Side-chain substitutions in a minibinder against a DUF2087 protein

A glutamate stood at the centre of the binding site, on a helix of the target, between an exposed loop and a small nonpolar patch. The target was a DUF2087 domain-containing protein from the Terrabacteria group, and the binder was a helical miniprotein of 86 residues. All structures and outcomes here were computed by a model, not measured in an experiment.

Target sequence: MHDFSKLKNYLDVEGRVKQFPSKRNKGKLQKLVLEYLADKFEPGVIYTEKEVNALLNQHHTFTDPAMLRREMFENGLIHRKSDGSEYWCSYTHTNSA

Starting binder: SERMERKLRRLVRKYINRLMKAGSAEEAAAILERIMREMGFEISPELRQFLMKGAQRVQNLKKDLSAEELAGYVFRFLAHQIRQLQ

The two are predicted to dock like this:
């Protein structure tokens, strides 16, 4: 992951998000956590909602994939059809030189 | 194409039980590589890296998904990789 060093107190030893940060400094740490989670998705691949939840479940410890999915959607890191049948991630912060 | 997608679906069905039984991302990646070779693609170092990432996701997703559900994901993931090669 590129510059996720600020997340060290929010990750366990296995790299899972162990708590969602408070909304300080205009939510910059919250967005960084969400970017970390978005990096677990393959860009351009279509996921079902169950697959999104399953992948999130493997990368956080507090069993709230719906909140994380909603936050990722509201921050533009994941997209979906209006009926929730298809999700896709367009986040690719690692592609620039 | 419809022909590529039919062949890919057949190959995913052929290997899904091995994917469910794979005990590591490395085993899963070898299976994904086998599918891509049977589709007619060479495994470049770049493709191998994408397949390893996909294999890691397979190991995570199968904890919550049935074999049928996982086959759907594997089909969509590999179809995406094939489109990137063309």
């Amino acid at each position: 992951m590129h510059d996720f060093s600020k997340l060290k107190n929010y990750l366990d030893v296995e790299g899972r998000v162990k708590q969602f940060p408070s909304k300080r400094n205009k939510g910059k740490l919250q967005k960084l956590v969400l970017e970390y989670l978005a990096d677990k998705f393959e860009p351009g691949v279509i996921y079902t909602e169950k697959e999104v939840n399953a992948l999130l479940n493997q990368h956080h410890t507090f069993t709230d994939p719906a909140m994380l999915r909603r936050e990722m959607f509201e921050n533009g890191l994941i997209h979906r059809k209006s009926d929730g049948s298809e999700y896709w991630c367009s986040y690719t912060h690692t592609n620039s030189a | 194409s419809e022909r590529m997608e039919r062949k890919l679906r057949r190959l995913v069905r052929k290997y899904i039980n091995r994917l469910m039984k794979a005990g590591s991302a490395e085993e899963a990646a070898a299976i994904l590589e086998r599918i891509m070779r049977e589709m007619g693609f060479e495994i470049s170092p770049e493709l191998r890296q994408f397949l390893m990432k996909g294999a890691q996701r397979v190991q995570n997703l199968k904890k919550d998904l049935s074999a049928e559900e996982l086959a759907g994901y594997v089909f969509r993931f590999l179809a995406h990789q094939i489109r990137q090669l063309q």

The binder faced the site with its third and fourth helices. Each variant carried one substitution in the binder and was compared with the current lead, initially the starting design.

Glu69Tyr replaced a helix 4 glutamate that lay against target Lys50 and formed a salt bridge with it. The variant ranked lower. The model could not place it reliably, perhaps because a neutral ring cannot supply the charge pairing.

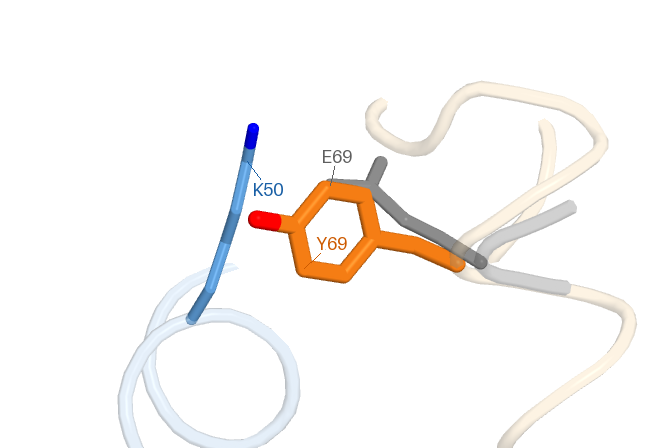
Glu69Tyr beside target Lys50, with the old side chain gray, the new one orange and target residues blue. Dashes in these pictures mark polar contacts in a single prediction; only those that persist from model to model count as bonds in the text.

Arg76Lys altered a helix 4 arginine that rested on target Ile46, hydrogen-bonded to its backbone and formed a salt bridge with the central glutamate, target Glu51. The substitution was predicted to impair binding, and no dependable pose emerged. Lysine kept the charge, but its single amine probably could not span loop and helix as the broad guanidinium group had.

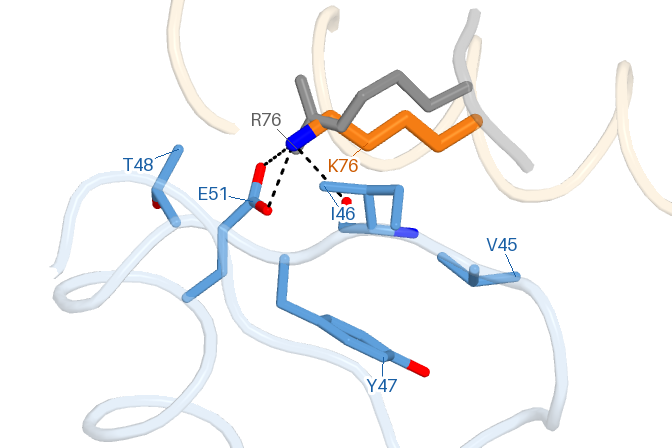
Arg76Lys with target Ile46, Tyr47 and Glu51.

Arg76Tyr put a phenol in place of the same link to target Ile46 and Glu51. This variant also ranked lower, with an uncertain pose. Tyrosine can donate a hydrogen bond, but its lack of positive charge likely mattered beside the glutamate.

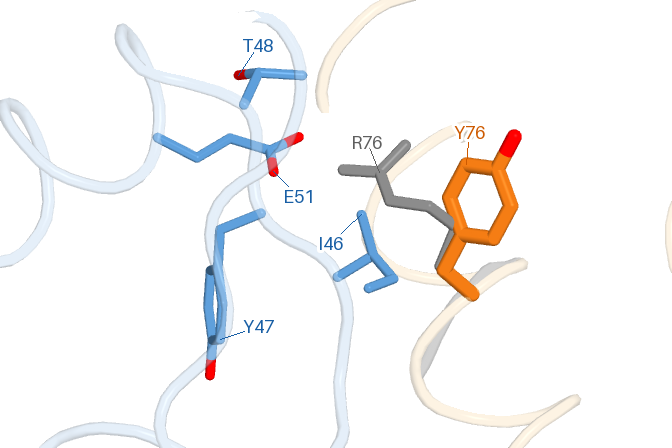
Arg76Tyr overlaid on the lead's pose, near target Ile46 and Glu51.

Arg76His offered target Ile46 and Glu51 an imidazole instead of the arginine. By the model, it was less likely to bind. Its contacts were unresolved, although histidine, shorter and mostly neutral, would be expected to bridge those partners poorly.

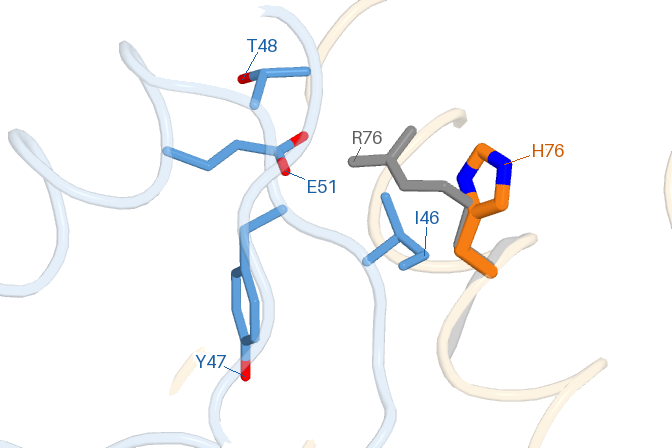
Arg76His overlaid on the lead's pose, near target Ile46 and Glu51.

Asp64Ala trimmed a helix 3 aspartate that sat against target Ala54. The ranking was essentially unchanged, and the substitution was not kept. Alanine only grazed target Lys50 and Ala54, suggesting that the carboxylate had added little in this design.

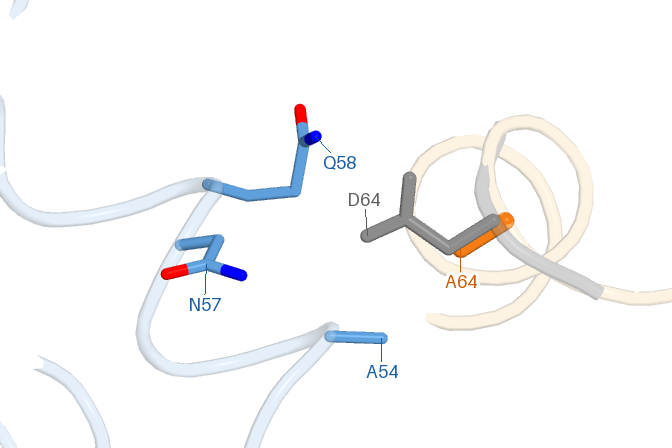
Asp64Ala with target Ala54, Asn57 and Gln58.

Arg76Trp exchanged the arginine between target Ile46 and Glu51 for a bulky indole. The variant ranked lower and could not be positioned with confidence. A larger surface apparently did not compensate for the arginine's polar bonds.

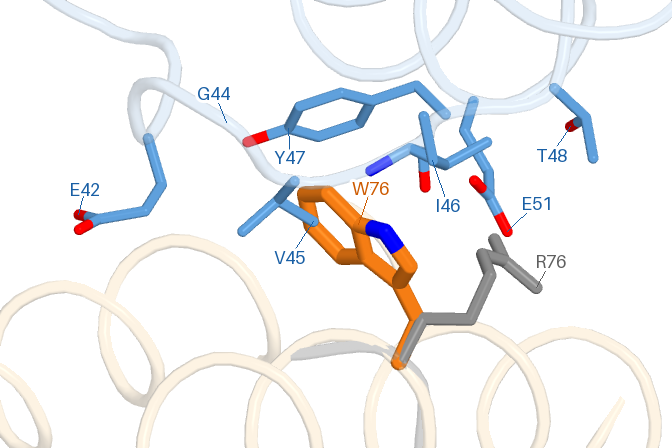
Arg76Trp overlaid on the lead's pose, near target Val45, Ile46, Tyr47 and Glu51.

His80Leu changed a helix 4 histidine that lay over Gly44 and Val45 in the target loop. It was predicted to impair binding, and the complex was poorly defined. Exposed backbone around a glycine may suit a flat, polar ring better than a branched hydrocarbon.

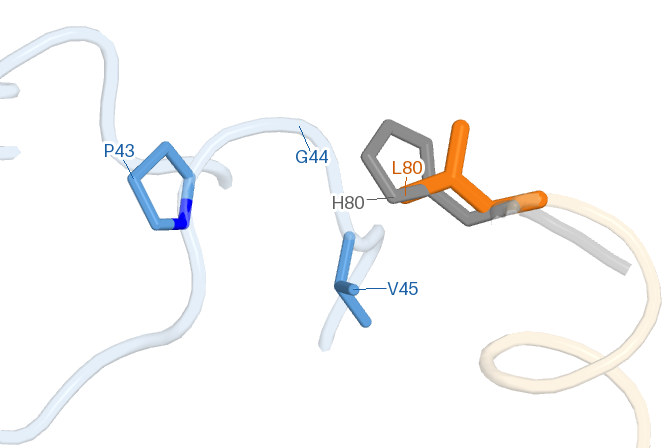
His80Leu with target Pro43, Gly44 and Val45.

His80Thr replaced the same ring over target Gly44 and Val45 with a small polar side chain. This too ranked lower, without a reliable pose. Polarity alone seemed insufficient, so the histidine's reach or shape probably counted.

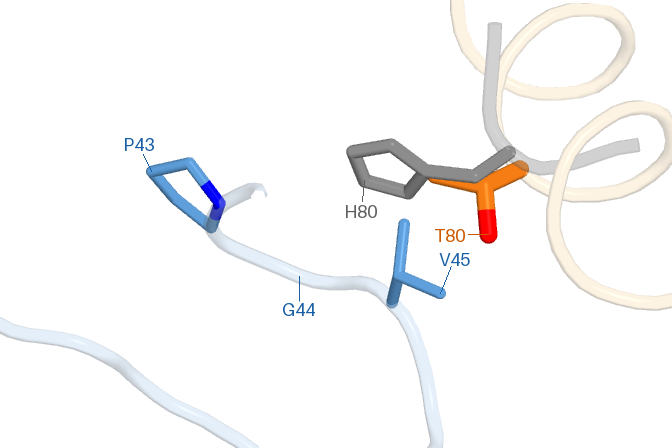
His80Thr with target Pro43, Gly44 and Val45.

Lys63Asn shortened a helix 3 lysine that hydrogen-bonded to target Gln58. The model judged the variant less likely to bind and left its placement uncertain. Asparagine can form hydrogen bonds but may have been too short to make this one.

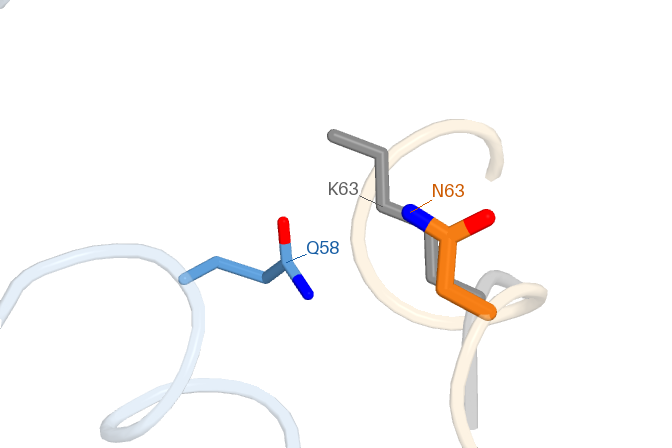
Lys63Asn beside target Gln58.

Asn60Ile replaced a helix 3 amide, which touched target Gln58, with a branched hydrocarbon. The variant ranked far higher and became the current lead. Isoleucine retained that contact and also reached target Leu55, while binder Leu65, in the loop between helices 3 and 4, gained contact with target Glu51. Covering the nonpolar leucine with a like side chain probably accounted for much of the gain.

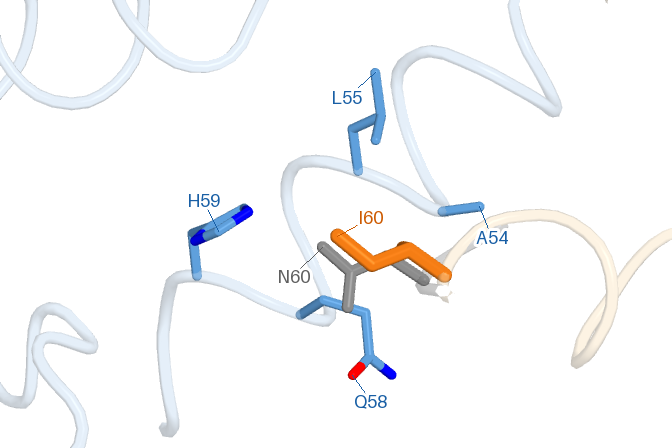
Asn60Ile with target Ala54, Leu55, Gln58 and His59.

Arg76Met, made in the lead now carrying Ile60, replaced the arginine bonded to target Ile46 and Glu51. It ranked far lower and yielded no trustworthy pose. Methionine is long and flexible but has neither charge nor a side-chain hydrogen-bond donor, which suggested that packing alone was inadequate here.

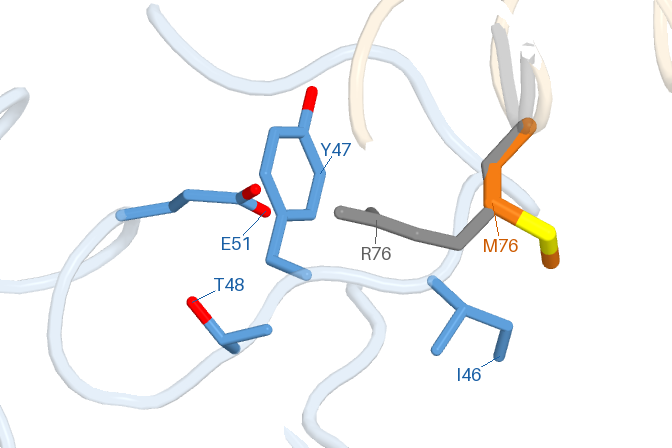
Arg76Met overlaid on the lead's pose, near target Ile46 and Glu51.

Arg76Ala cut the side chain that reached target Ile46 and Glu51 back to a methyl group. It was predicted to impair binding severely. The pose was uncertain, but so short a residue presumably reached neither partner.

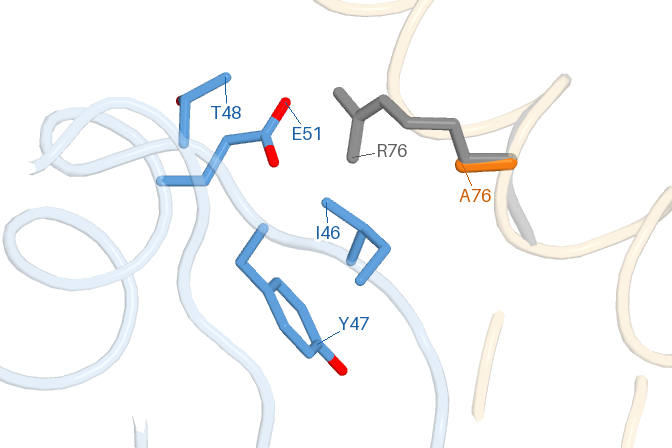
Arg76Ala overlaid on the lead's pose, near target Ile46 and Glu51.

Arg76Asn substituted a small amide for the guanidinium held by target Ile46 and Glu51. The variant ranked far lower, again with unresolved contacts. A hydrogen-bond donor was apparently of little use without the arginine's length and charge.

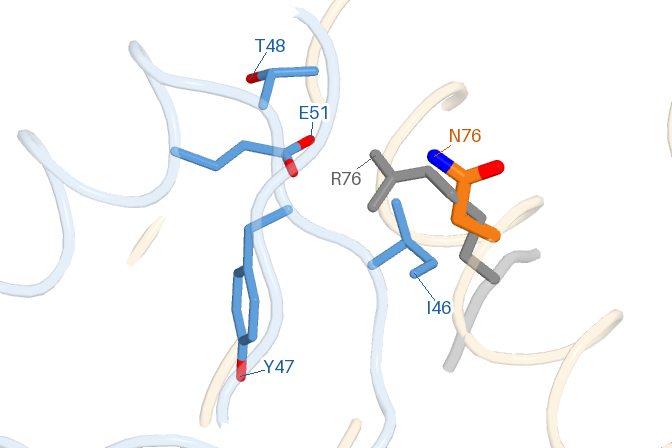
Arg76Asn with target Ile46, Tyr47 and Glu51.

Phe50Lys changed a phenylalanine in binder helix 3 that only brushed target Glu42. It was predicted to improve binding and joined Ile60 in the current lead. The new lysine formed a salt bridge with target Glu42, although binder Phe77 lost its contact with that residue. An opposite charge likely suited the carboxylate better than an aromatic ring had.

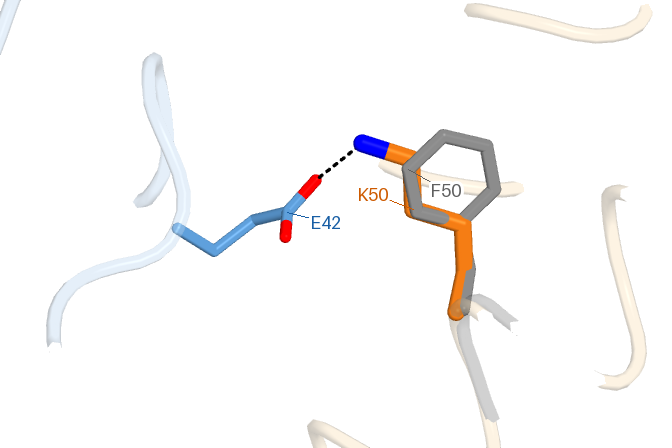
Binder Phe50Lys beside target Glu42.

Arg76Gly removed the side chain linking target Ile46 and Glu51 altogether. By the model, the variant was far less likely to bind, and it had no well-defined placement. Besides giving up those interactions, glycine may have loosened helix 4.

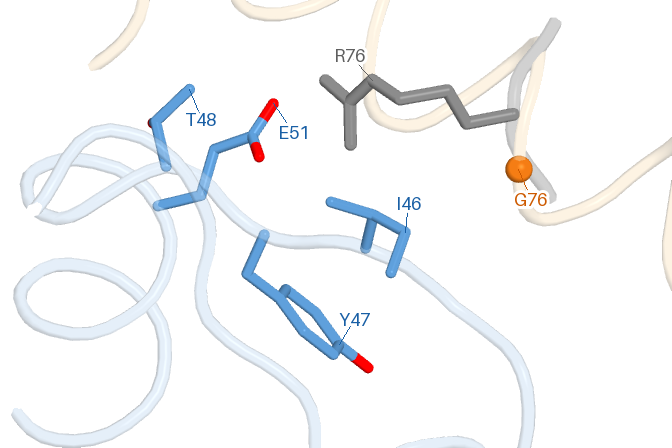
Arg76Gly with target Ile46, Tyr47 and Glu51.

Asp64Ala was made again, now in the lead carrying Asn60Ile and Phe50Lys. Here the aspartate touched target Ala54 and also had a backbone hydrogen bond with target Lys50. The variant ranked higher and became the current lead. As before, alanine merely skimmed those target residues, so the contacts did not explain the gain. The effect of this substitution appeared to depend on the surrounding sequence.

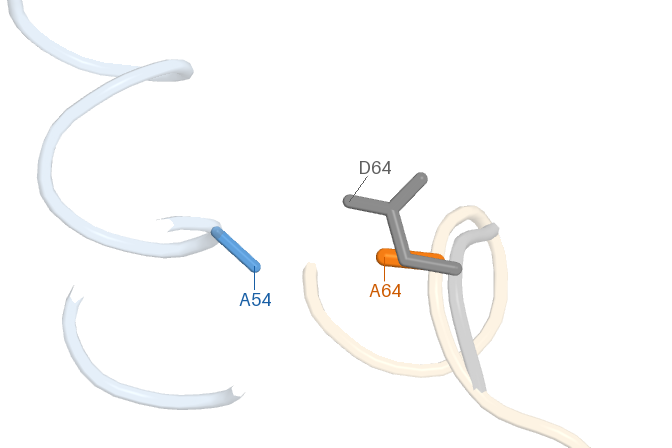
Asp64Ala beside target Ala54.

Arg76Leu placed a helix-favoring hydrocarbon where arginine had joined target Ile46 and Glu51. It ranked far lower, and the model settled on no reliable arrangement. Because leucine should preserve the helix, the missing polar bonds were the likelier cause.

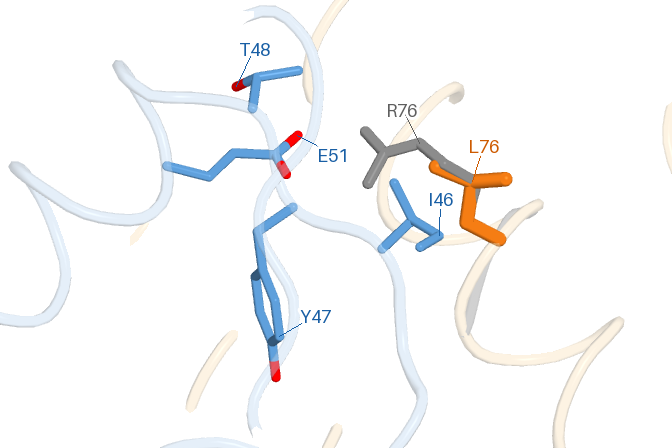
Arg76Leu overlaid on the lead's pose, near target Ile46 and Glu51.

Arg57Trp replaced a helix 3 arginine that hydrogen-bonded to the backbone of target Lys40, lay against target Phe41, Glu42 and Leu55, and formed a salt bridge with that glutamate. It was predicted to impair binding. Tryptophan kept the hydrogen bond and touched target Phe41, Tyr47 and Leu55, but no longer engaged target Glu42. Nearby, binder Lys50 pressed against that glutamate, and binder Lys53 met target Lys40 and hydrogen-bonded to the backbone of target Asp39. Binder Leu61, Leu65 and Glu69, however, lost their packing against target Leu55, Glu51 and Lys50, respectively. These losses and the missing salt bridge probably outweighed the additions.

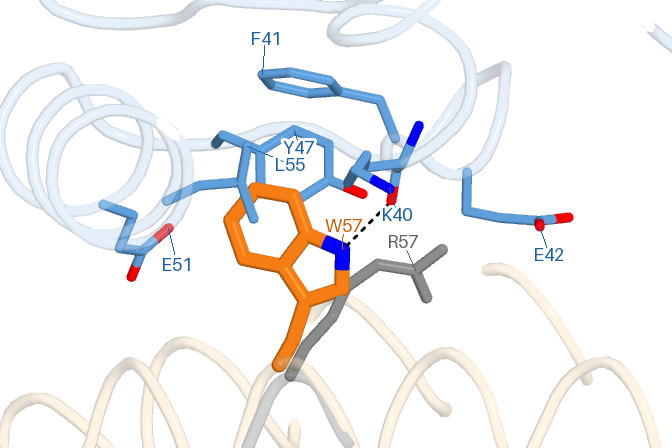
Arg57Trp with target Lys40, Phe41, Glu42, Tyr47 and Leu55.

Arg57Met put a flexible, neutral chain in place of the arginine contacting target Lys40, Phe41, Glu42 and Leu55. The variant ranked lower. Methionine touched only target Leu55, which binder Leu61 no longer contacted. Both replacements of Arg57 had given up the salt bridge and disturbed neighboring packing, so charge and fit may each have contributed.

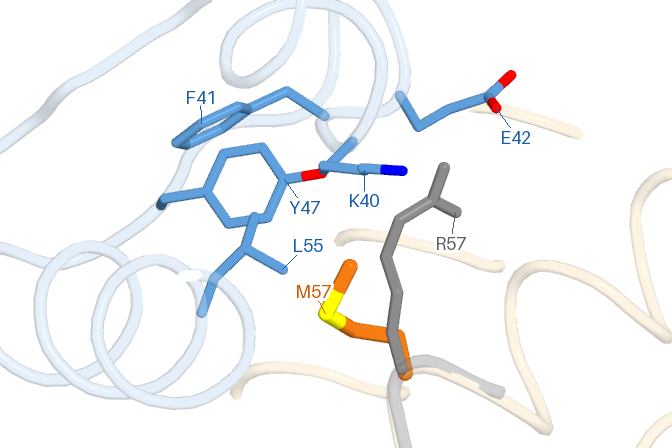
Arg57Met with target Lys40, Phe41, Glu42 and Leu55.

The best design overall combined Phe50Lys, Asn60Ile and Asp64Ala. It ranked far higher than the starting design, and its interface was predicted with confidence.

Final binder: SERMERKLRRLVRKYINRLMKAGSAEEAAAILERIMREMGFEISPELRQKLMKGAQRVQILKKALSAEELAGYVFRFLAHQIRQLQ

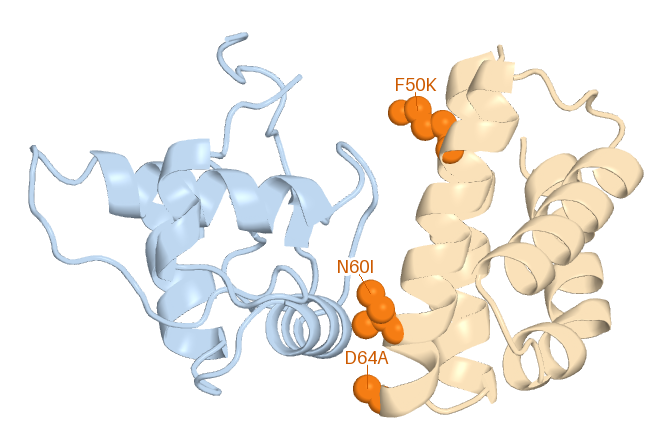
The final complex, with the target pale blue, the binder pale orange and the side chains that differ from the start as orange spheres.

For this target, the predictions favored a nonpolar patch flanked by matched charges and hydrogen bonds to exposed backbone. Binder Arg76 and Arg57 each combined a backbone hydrogen bond with a salt bridge, to target Glu51 and Glu42, respectively. Branched hydrocarbons at binder positions 60 and 61 covered target Leu55, with binder Leu65 and Tyr73 packed around target Glu51. A lysine at binder position 50 complemented target Glu42, a glutamate at 69 complemented target Lys50, and a histidine at 80 fitted the loop, where in the final design it also hydrogen-bonded to the backbone of target Pro43. Alanine was preferred at binder position 64 only after the other retained substitutions were present.

The predictions disfavored every tested replacement of binder Arg76, even lysine. They also argued against tryptophan or methionine at binder position 57, asparagine at 63, tyrosine at 69, and leucine or threonine at 80. Added hydrophobicity was favored opposite the target's leucine, but not where it displaced a salt bridge.